# Mutating a nanobody against D-alanyl carrier protein

The target is D-alanyl carrier protein from Bacillota.

Target sequence: MKDKVLEIFIEVTGNDEIAEDFDLDLFEAGLLDSLAIIEVLIQIEEKLGIKLQPTDLEREDMSTVNKLAAFLETR

Starting nanobody, numbered sequentially along the chain: QVQLQESGGGLVQAGGSLRLSCKASGITLSDYDVTWYRQAPGKERELVALIYTTGGTETVDSVKGRFTISRDNVQNTVYLEMNNLKPEDTAVYYCNALRLETLKEYWGQGTQVTVSS

Predicted structure:
């Protein structure tokens, strides 16, 4: 799960430094804006078959590779 | 109660122009990133344009140079100016407000745009 989430975040943000710290807060780093969130949710459905809307998550659930991976594993 | 109300749709000839409005009540739209989406019959909903709370904008390549998104915070309204319209622009257009700090999201009911050849 973590490797898929990492791939999605790198593809959407264009930032591969995310691979160096799976606890990097991507909102605080300025890497997740509204467009990026929309693209991440699209990629989750395409790659993982899990359909999500922003209201299905809290901001913290998307904030790091580790947290989003943990959220998706409960699905 | 929060409401987003789209207006300004209609029937227009190819090459024509329309301005869509998304007027909000129950929220202060300047706190929200606002996105226009469209959905043509038998197709998935697609992003068309986005305006950030900071005033920055994004538009998809298929409408770049033809569509312009703007906001009027005094009127609590976001606009989509559509110029040089093409039959492939025919769709129901929806506005969406998303607050990045909370991931709260609101949708309008949509307004039909029909571009005839």
């Amino acid at each position: 799960m973590k490797d898929k989430v990492l791939e999605i975040f790198i593809e959407v943000t264009g930032n591969d430094e995310i691979a160096e710290d799976f606890d990097l807060d991507l909102f605080e780093a300025g890497l997740l804006d509204s467009l990026a969130i929309i693209e991440v949710l699209i990629q989750i459905e395409e790659k993982l078959g899990i359909k999500l809307q922003p209201t299905d998550l809290e901001r913290e659930d998307m904030s790091t590779v580790n947290k989003l991976a943990a959220f998706l594993e409960t699905r | 109660q929060v409401q987003l109300q789209e207006s300004g749709g209609g029937l227009v000839q190819a090459g024509g122009s329309l301005r869509l409005s998304c007027k909000a009540s129950g929220i202060t739209l300047s706190d929200y990133d606002v996105t226009w989406y469209r959905q043509a019959p038998g197709k998935e909903r697609e992003l068309v344009a986005l305006i950030y709370t900071t005033g920055g904008t994004e538009t998809v390549d298929s409408v770049k140079g033809r569509f312009t998104i703007s906001r009027d915070n005094v009127q609590n309204t976001v606009y989509l100016e559509m110029n040089n319209l093409k039959p492939e622009d025919t769709a129901v257009y929806y506005c969406n407000a998303l607050r990045l700090e909370t991931l709260k999201e609101y949708w309008g009911q949509g307004t039909q745009v029909t571009v005839s050849s």

However plausible they look, the structures and binding effects described here are computed predictions, not measurements.

## Leu103→Trp

What does a bulky tryptophan do at position 103 of the binder's CDR3?

Result: Predicted affinity falls steeply. Leu103 rests against target Pro54, Leu57 and Arg59, whereas this candidate cannot be placed reliably on the target. The indole ring may be too large for the space.

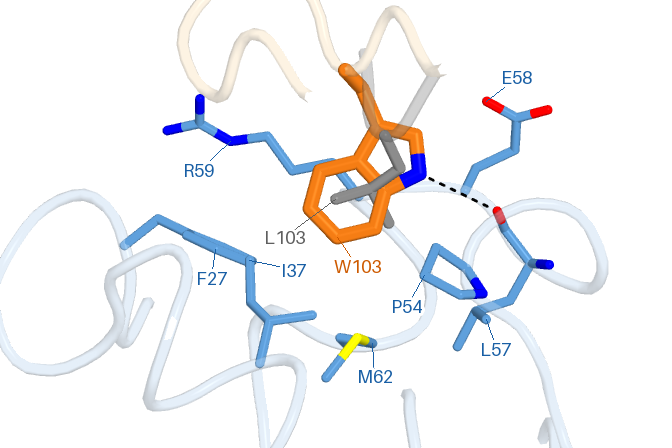
Leu103→Trp, with the old side chain gray, the new one orange and target residues, including Pro54, Leu57 and Arg59, blue. Only one of the repeated predictions is pictured each time, with dashes for its possible hydrogen bonds; the description keeps to bonds found in a majority of the models.

## Tyr52→Leu

Can leucine stand in for this CDR2 tyrosine?

Result: The mutation is predicted to be strongly deleterious. Tyr52 touches and hydrogen-bonds to target Asp33. Leucine cannot form that bond, which may be why no convincing binding mode emerges.

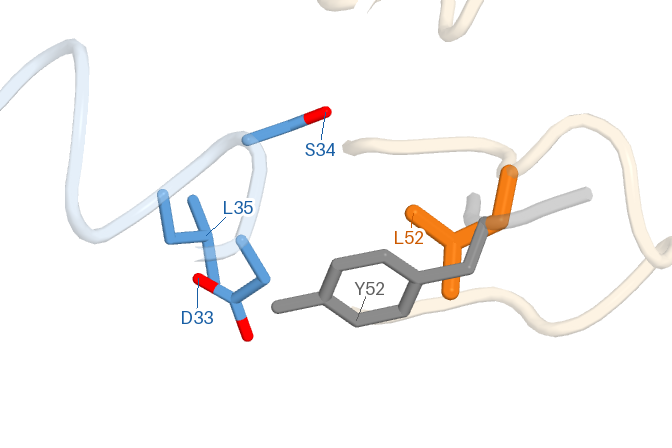
Tyr52→Leu beside target Asp33, Ser34 and Leu35.

## Leu103→Val

How does a smaller side chain fare at binder position 103?

Result: The modelled interface improves, and this candidate becomes the template, the design that further mutations build on. The nanobody shifts, and Val103 keeps target Arg59 while trading Pro54 and Leu57 for Phe27, Ile37, Glu58 and Met62. A compact, branched side chain seems to suit this partly hydrophobic patch.

In the new orientation, binder Tyr37 meets target Ile38 and Ile42, and binder Arg45 forms a salt bridge with target Glu46. Binder Tyr52 loses target Asp33, and binder Glu58 draws back from target Leu35.

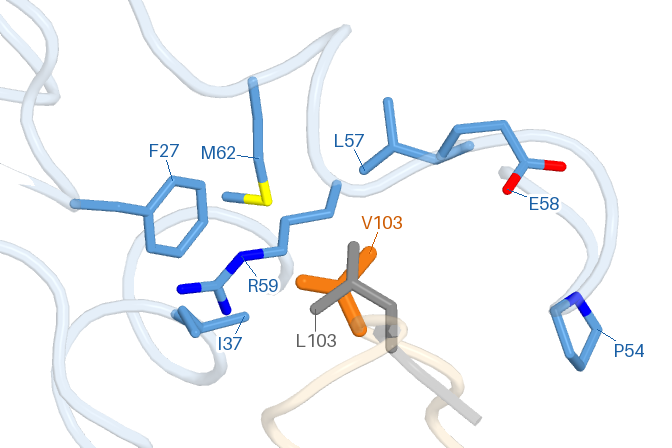
Leu103→Val among target Phe27, Ile37, Glu58, Arg59 and Met62.

## Asn96→Thr/Leu98→Met/Leu100→Ser

What happens when three CDR3 residues change together?

Result: The trio is predicted to diminish binding greatly. In the template, Asn96 touches target Ile38, Leu98 lies against target Ser34 and Ile37, and the Leu100 backbone hydrogen-bonds to target Arg59. The candidate has no dependable placement, and no single mutation can be blamed.

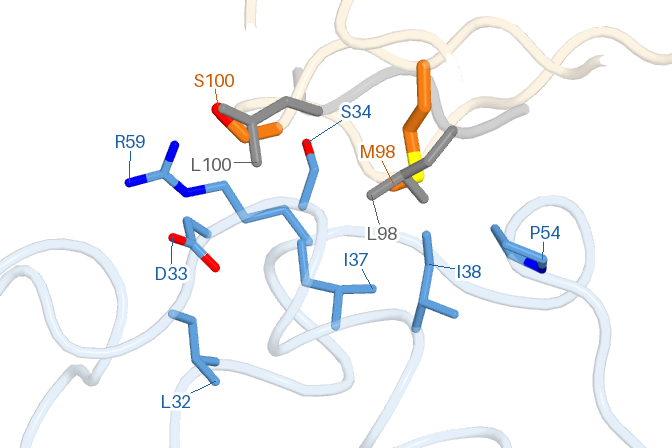
Leu98→Met and Leu100→Ser near target Ser34, Ile37 and Arg59.

## Leu98→Asn

Does a polar residue of similar size suit binder position 98?

Result: The modelled interface deteriorates severely, leaving the binding mode uncertain. Leu98 covers target Ser34 and Ile37, and an amide is probably costly to bury against isoleucine's hydrocarbon.

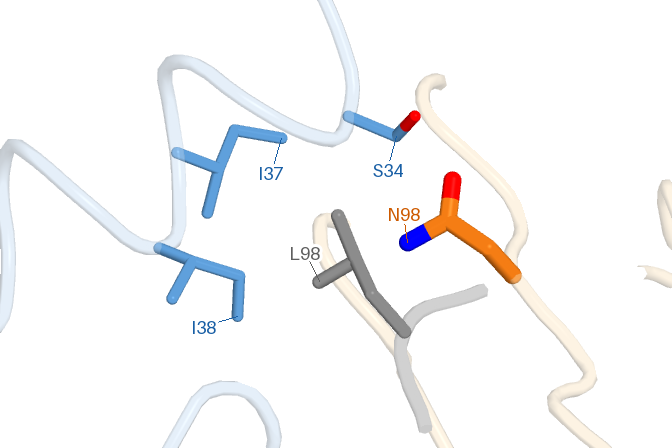
Leu98→Asn facing target Ser34, Ile37 and Ile38.

## Leu98→Arg/Glu105→Gln/Tyr106→Glu

What about rearranging the charges along CDR3?

Result: Predicted affinity falls far below the template's. Leu98 contacts target Ser34 and Ile37, Glu105 meets target Leu41, and Tyr106 leans on target Pro54. The candidate yields no trustworthy complex. Placing charges against these largely nonpolar partners is a plausible cause, though the individual effects cannot be separated.

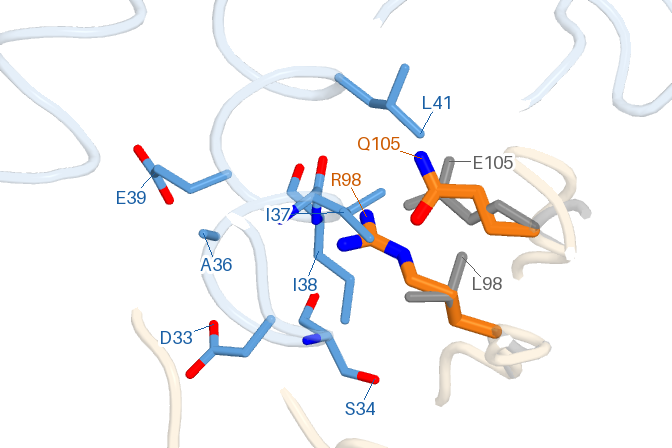
Leu98→Arg and Glu105→Gln, overlaid on the template's pose, near target Ser34, Ile37, Ile38 and Leu41.

## Glu101→Ile

Can a glutamate in the middle of CDR3 become hydrophobic?

Result: This is predicted to be highly deleterious. Glu101 only grazes target Arg59, so its contacts do not explain why the candidate lacks a well-defined position on the target.

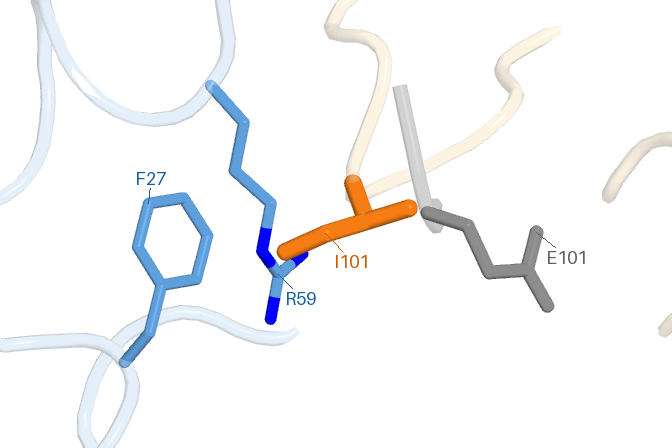
Glu101→Ile, overlaid on the template's pose, with target Phe27 and Arg59.

## Glu105→Met

What if the glutamate at binder position 105 gives way to methionine?

Result: The mutation is predicted to boost binding, and it joins Val103 in the template. Glu105 touches only target Leu41, while Met105 reaches Ile38 as well. A flexible, nonpolar chain likely matches this hydrophobic helix face better than a carboxylate does. The gain comes despite losing the salt bridge between binder Arg45 and target Glu46.

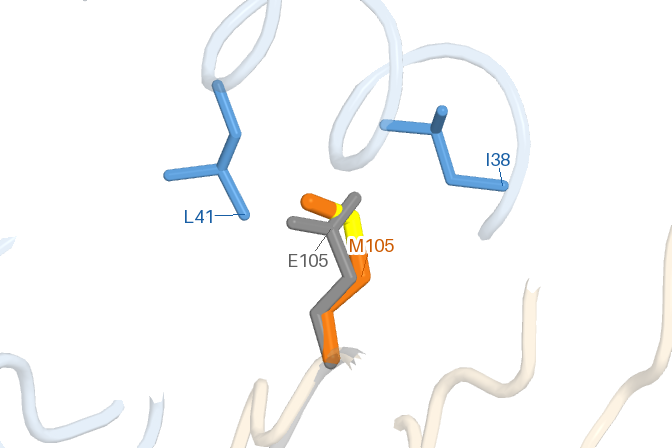
Glu105→Met against target Ile38 and Leu41.

## Leu100→Ile

Does moving the side chain's branch point matter at binder position 100?

Result: The swap is predicted to be neutral, so the template keeps leucine. Ile100 preserves the backbone hydrogen bond to target Arg59 and adds contacts with target Asp33, Ser34 and Ile37. Extra contacts need not mean higher predicted affinity.

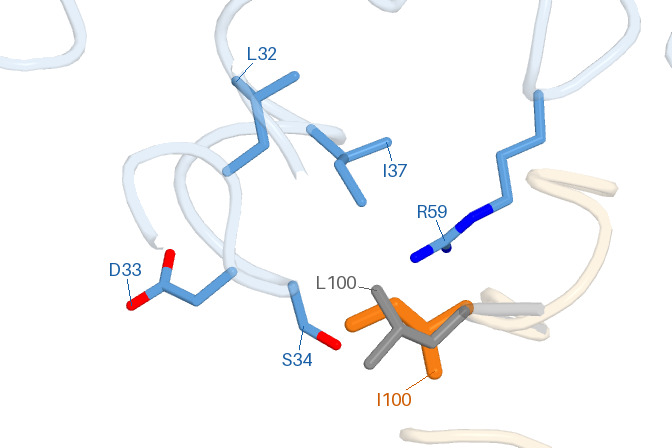
Leu100→Ile with target Asp33, Ser34, Ile37 and Arg59.

## Thr54→Ser/Glu58→Lys/Val103→Leu

How do two CDR2 mutations combine with a return to leucine at 103?

Result: The modelled interface deteriorates sharply. Binder position 54 makes no lasting contact either way, and binder Lys58 settles against target Leu35, which the glutamate only brushes. Leu103 touches the same target residues as Val103. The contacts therefore leave the loss unexplained, although it fits the earlier preference for valine.

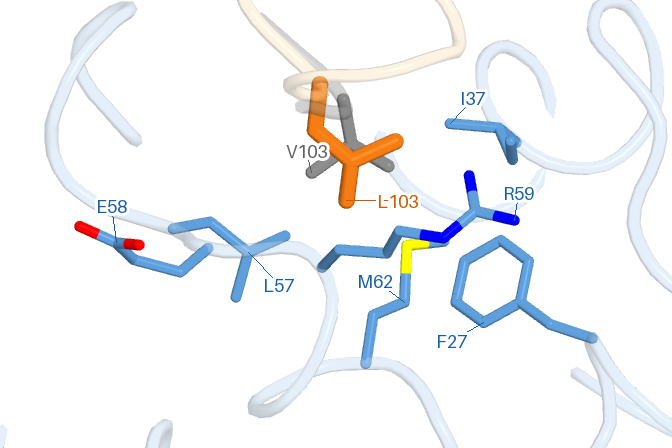
Val103→Leu among target Phe27, Ile37, Glu58, Arg59 and Met62.

## Asp33→Asn

Does the binder's Asp33, in CDR1, need its charge?

Result: Predicted affinity holds about steady, and the template is unchanged. Asn33 retains the hydrogen bond to target Ser34 but loses aspartate's close packing there. The hydrogen bond appears to matter more than the charge.

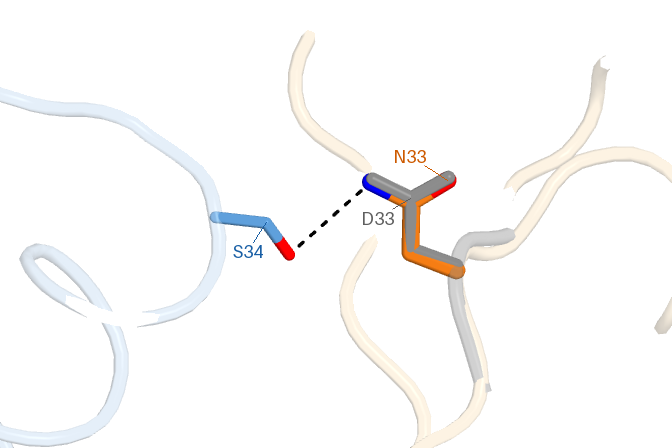
Binder Asp33→Asn next to target Ser34.

## Met105→Tyr

How does an aromatic ring do at binder position 105?

Result: It is predicted to diminish binding. Tyr105 keeps target Leu41, reaches Pro54 and hydrogen-bonds to the backbone of target Leu52, but gives up Ile38. Binder Tyr37 also gains a hydrogen bond to target Glu39. These additions apparently fail to make up for methionine's fit against the helix.

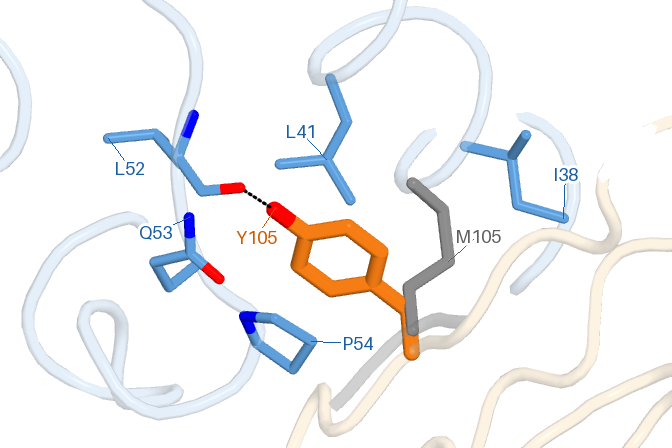
Met105→Tyr with target Ile38, Leu41, Leu52 and Pro54.

## Tyr106→Trp

What does a larger ring bring to CDR3 position 106?

Result: The modelled interface is about as good as before, and Tyr106 stays. Either ring lies against target Pro54, a common pairing for aromatics, so tyrosine may already supply enough surface. The bond from binder Tyr37 to target Glu39 appears again, with no net benefit.

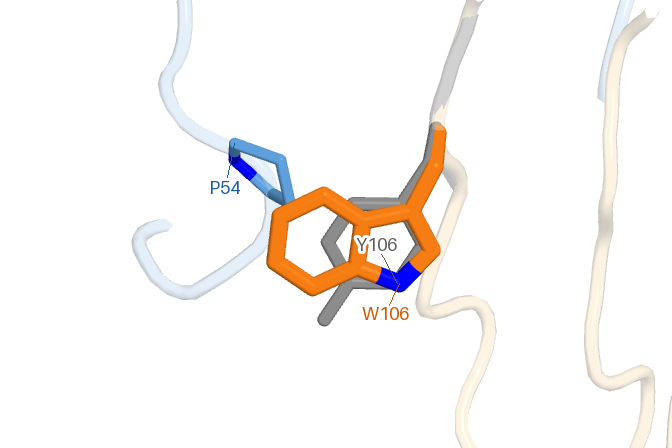
Tyr106→Trp beside target Pro54.

## Met105→Ile

Can another aliphatic residue replace the binder's Met105?

Result: Predicted affinity falls. Both side chains touch target Ile38 and Leu41, so the contacts alone give no reason. Considering tyrosine too, methionine's slender, unbranched chain may adapt to this surface better than stiffer shapes.

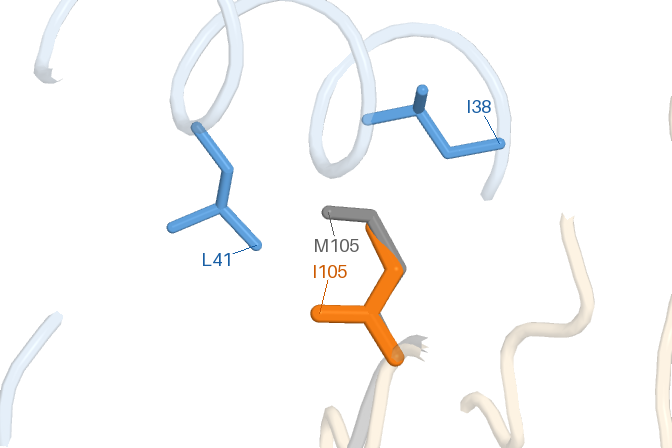
Met105→Ile against target Ile38 and Leu41.

## Leu50→Pro/Leu100→Ile/Tyr106→Leu

What comes of a CDR2 proline alongside two CDR3 swaps?

Result: The combination is predicted to be deleterious. Pro50 still touches target Leu35, and Ile100 repeats the contacts it makes alone, but Leu106 loses target Pro54. Since Ile100 by itself is neutral, suspicion falls on the missing ring, proline's backbone constraint, or both.

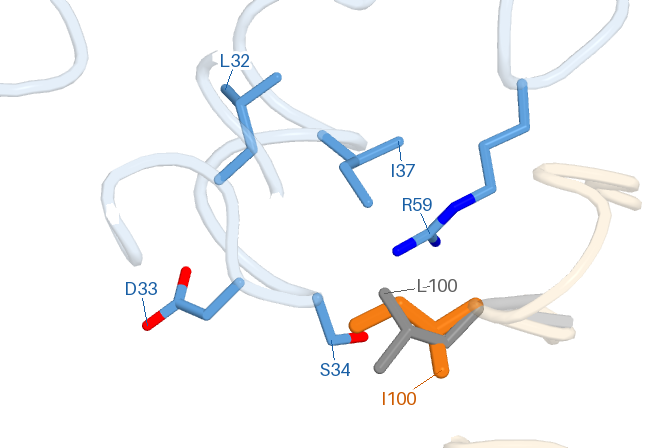
Leu100→Ile near target Asp33, Ser34, Ile37 and Arg59.

## Asp33→Gly

Can binder position 33 do without a side chain?

Result: Glycine is predicted to diminish binding drastically, and the nanobody's placement becomes unreliable. Removing the group that hydrogen-bonds to target Ser34 is a likely cause, and glycine may also loosen CDR1.

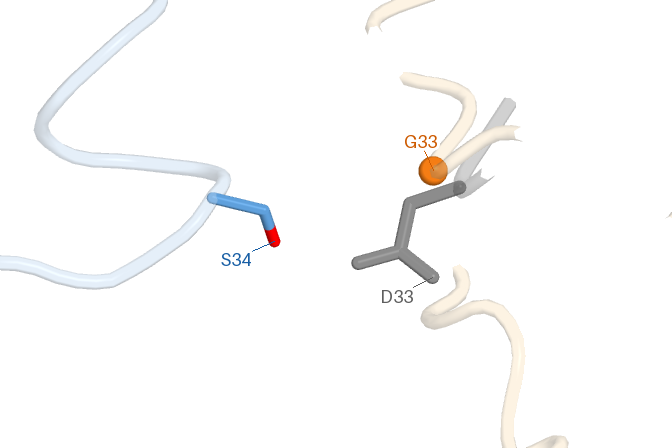
Binder Asp33→Gly opposite target Ser34.

## Thr54→Ser/Leu100→Ile/Lys104→Tyr

How does a tyrosine at CDR3 position 104 fare with two previously seen mutations?

Result: Predicted affinity rises, and all three enter the template. Lys104 merely skims target Pro54 and Thr55, whereas Tyr104 lies against target Thr55 and Glu58 and hydrogen-bonds to that glutamate. Ile100 touches target Ile37 and keeps its backbone bond to Arg59, while binder Thr102 gains a backbone-to-backbone hydrogen bond with the same arginine.

Ser54 has no persistent contact and Ile100 alone is neutral. That points toward the tyrosine's ring and hydroxyl, although no candidate isolates this mutation.

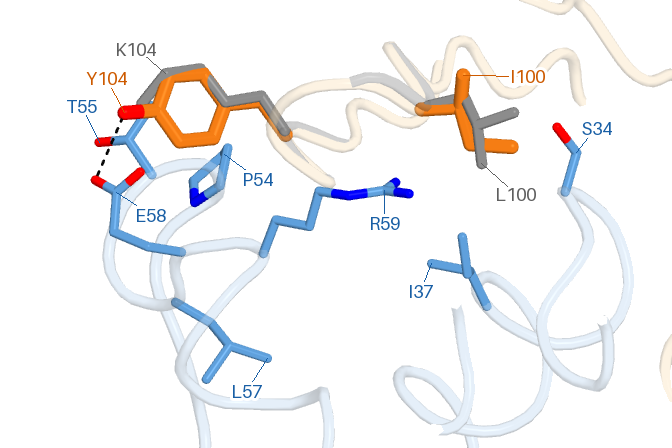
Leu100→Ile and Lys104→Tyr with target Ile37, Thr55, Glu58 and Arg59.

## Thr35→Val/Leu98→Phe/Tyr104→Asp

What follows from a CDR1 valine plus phenylalanine and aspartate in CDR3?

Result: The modelled interface deteriorates greatly. Val35, like threonine, hardly reaches target Leu35 and Ile38, and Phe98 keeps leucine's partners. Asp104 loses tyrosine's packing and its hydrogen bond to target Glu58, whose negative charge may repel it.

Binder Tyr37 gains target Ile42, but binder Thr102 loses its backbone bond, Val103 leaves target Phe27, and binder Asp33 no longer nestles against target Ser34. A bulkier Phe98 could also contribute to this wider disturbance.

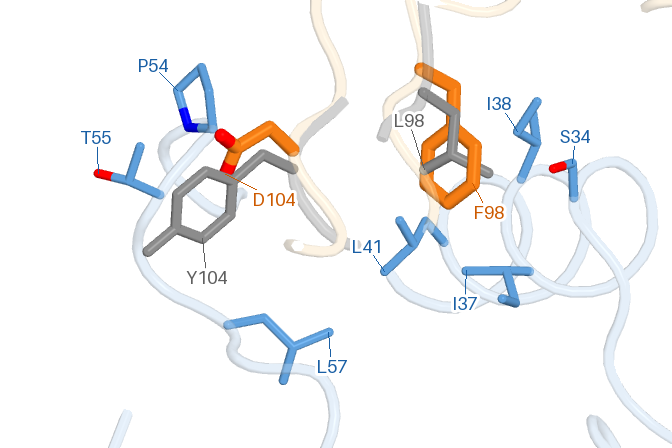
Leu98→Phe and Tyr104→Asp near target Ser34, Ile37, Ile38, Pro54 and Thr55.

## Asp33→Tyr

Can tyrosine take over the hydrogen bonding at binder position 33?

Result: Predicted affinity falls a long way, with no credible bound arrangement. Aspartate and asparagine both bond to target Ser34 at short range, and tyrosine is probably too long and bulky to do likewise.

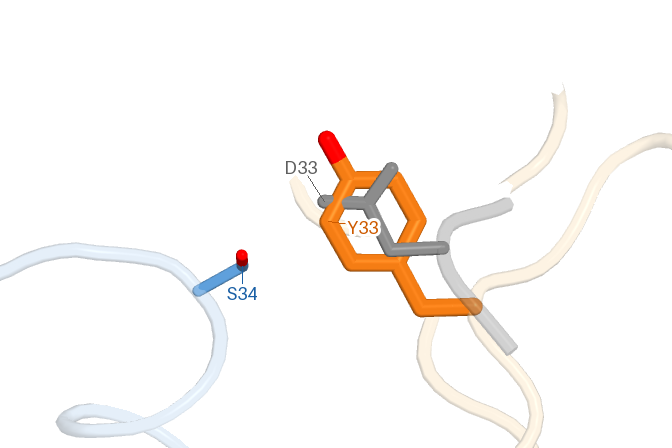
Binder Asp33→Tyr beside target Ser34.

## The final design

The best design carries Thr54→Ser/Leu100→Ile/Leu103→Val/Lys104→Tyr/Glu105→Met. It is predicted to bind far better than the starting nanobody, and its interface is modelled with confidence.

Final sequence: QVQLQESGGGLVQAGGSLRLSCKASGITLSDYDVTWYRQAPGKERELVALIYTSGGTETVDSVKGRFTISRDNVQNTVYLEMNNLKPEDTAVYYCNALRIETVYMYWGQGTQVTVSS

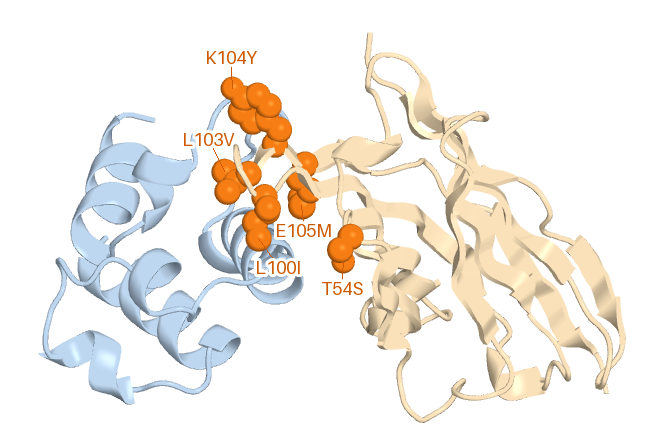
The final complex, with the target pale blue, the binder pale orange and side chains that differ from the start as orange spheres.

## What this target wants from a binder

The predictions favor a CDR3 that covers the target's hydrophobic helical surface with well-sized nonpolar side chains. That means compact valine at 103 against target Phe27, Ile37 and Met62, flexible methionine at 105 across Ile38 and Leu41, and leucine at 98 over Ser34, Ile37 and Ile38. Binder Tyr37, Asn96 and Trp107 also gather around target Ile38, while binder Leu47 and Leu50 cover target Leu35.

Around this core, they favor a short hydrogen-bonding residue at binder 33, aspartate or asparagine, for target Ser34, and an aromatic ring at 106 for target Pro54. Tyrosine at 104 probably helps through target Thr55 and Glu58. The backbones of binder 100 and 102 hold target Arg59, with leucine or isoleucine acceptable at 100.

The predictions argue against larger residues at binder 103, asparagine at 98, glycine or tyrosine at 33, and glutamate, tyrosine or isoleucine at 105. Glu101→Ile and, in the starting orientation, Tyr52→Leu are also disfavored. Arginine at 98 and acidic residues at 104 or 106 look risky, though that evidence comes only from combined mutations.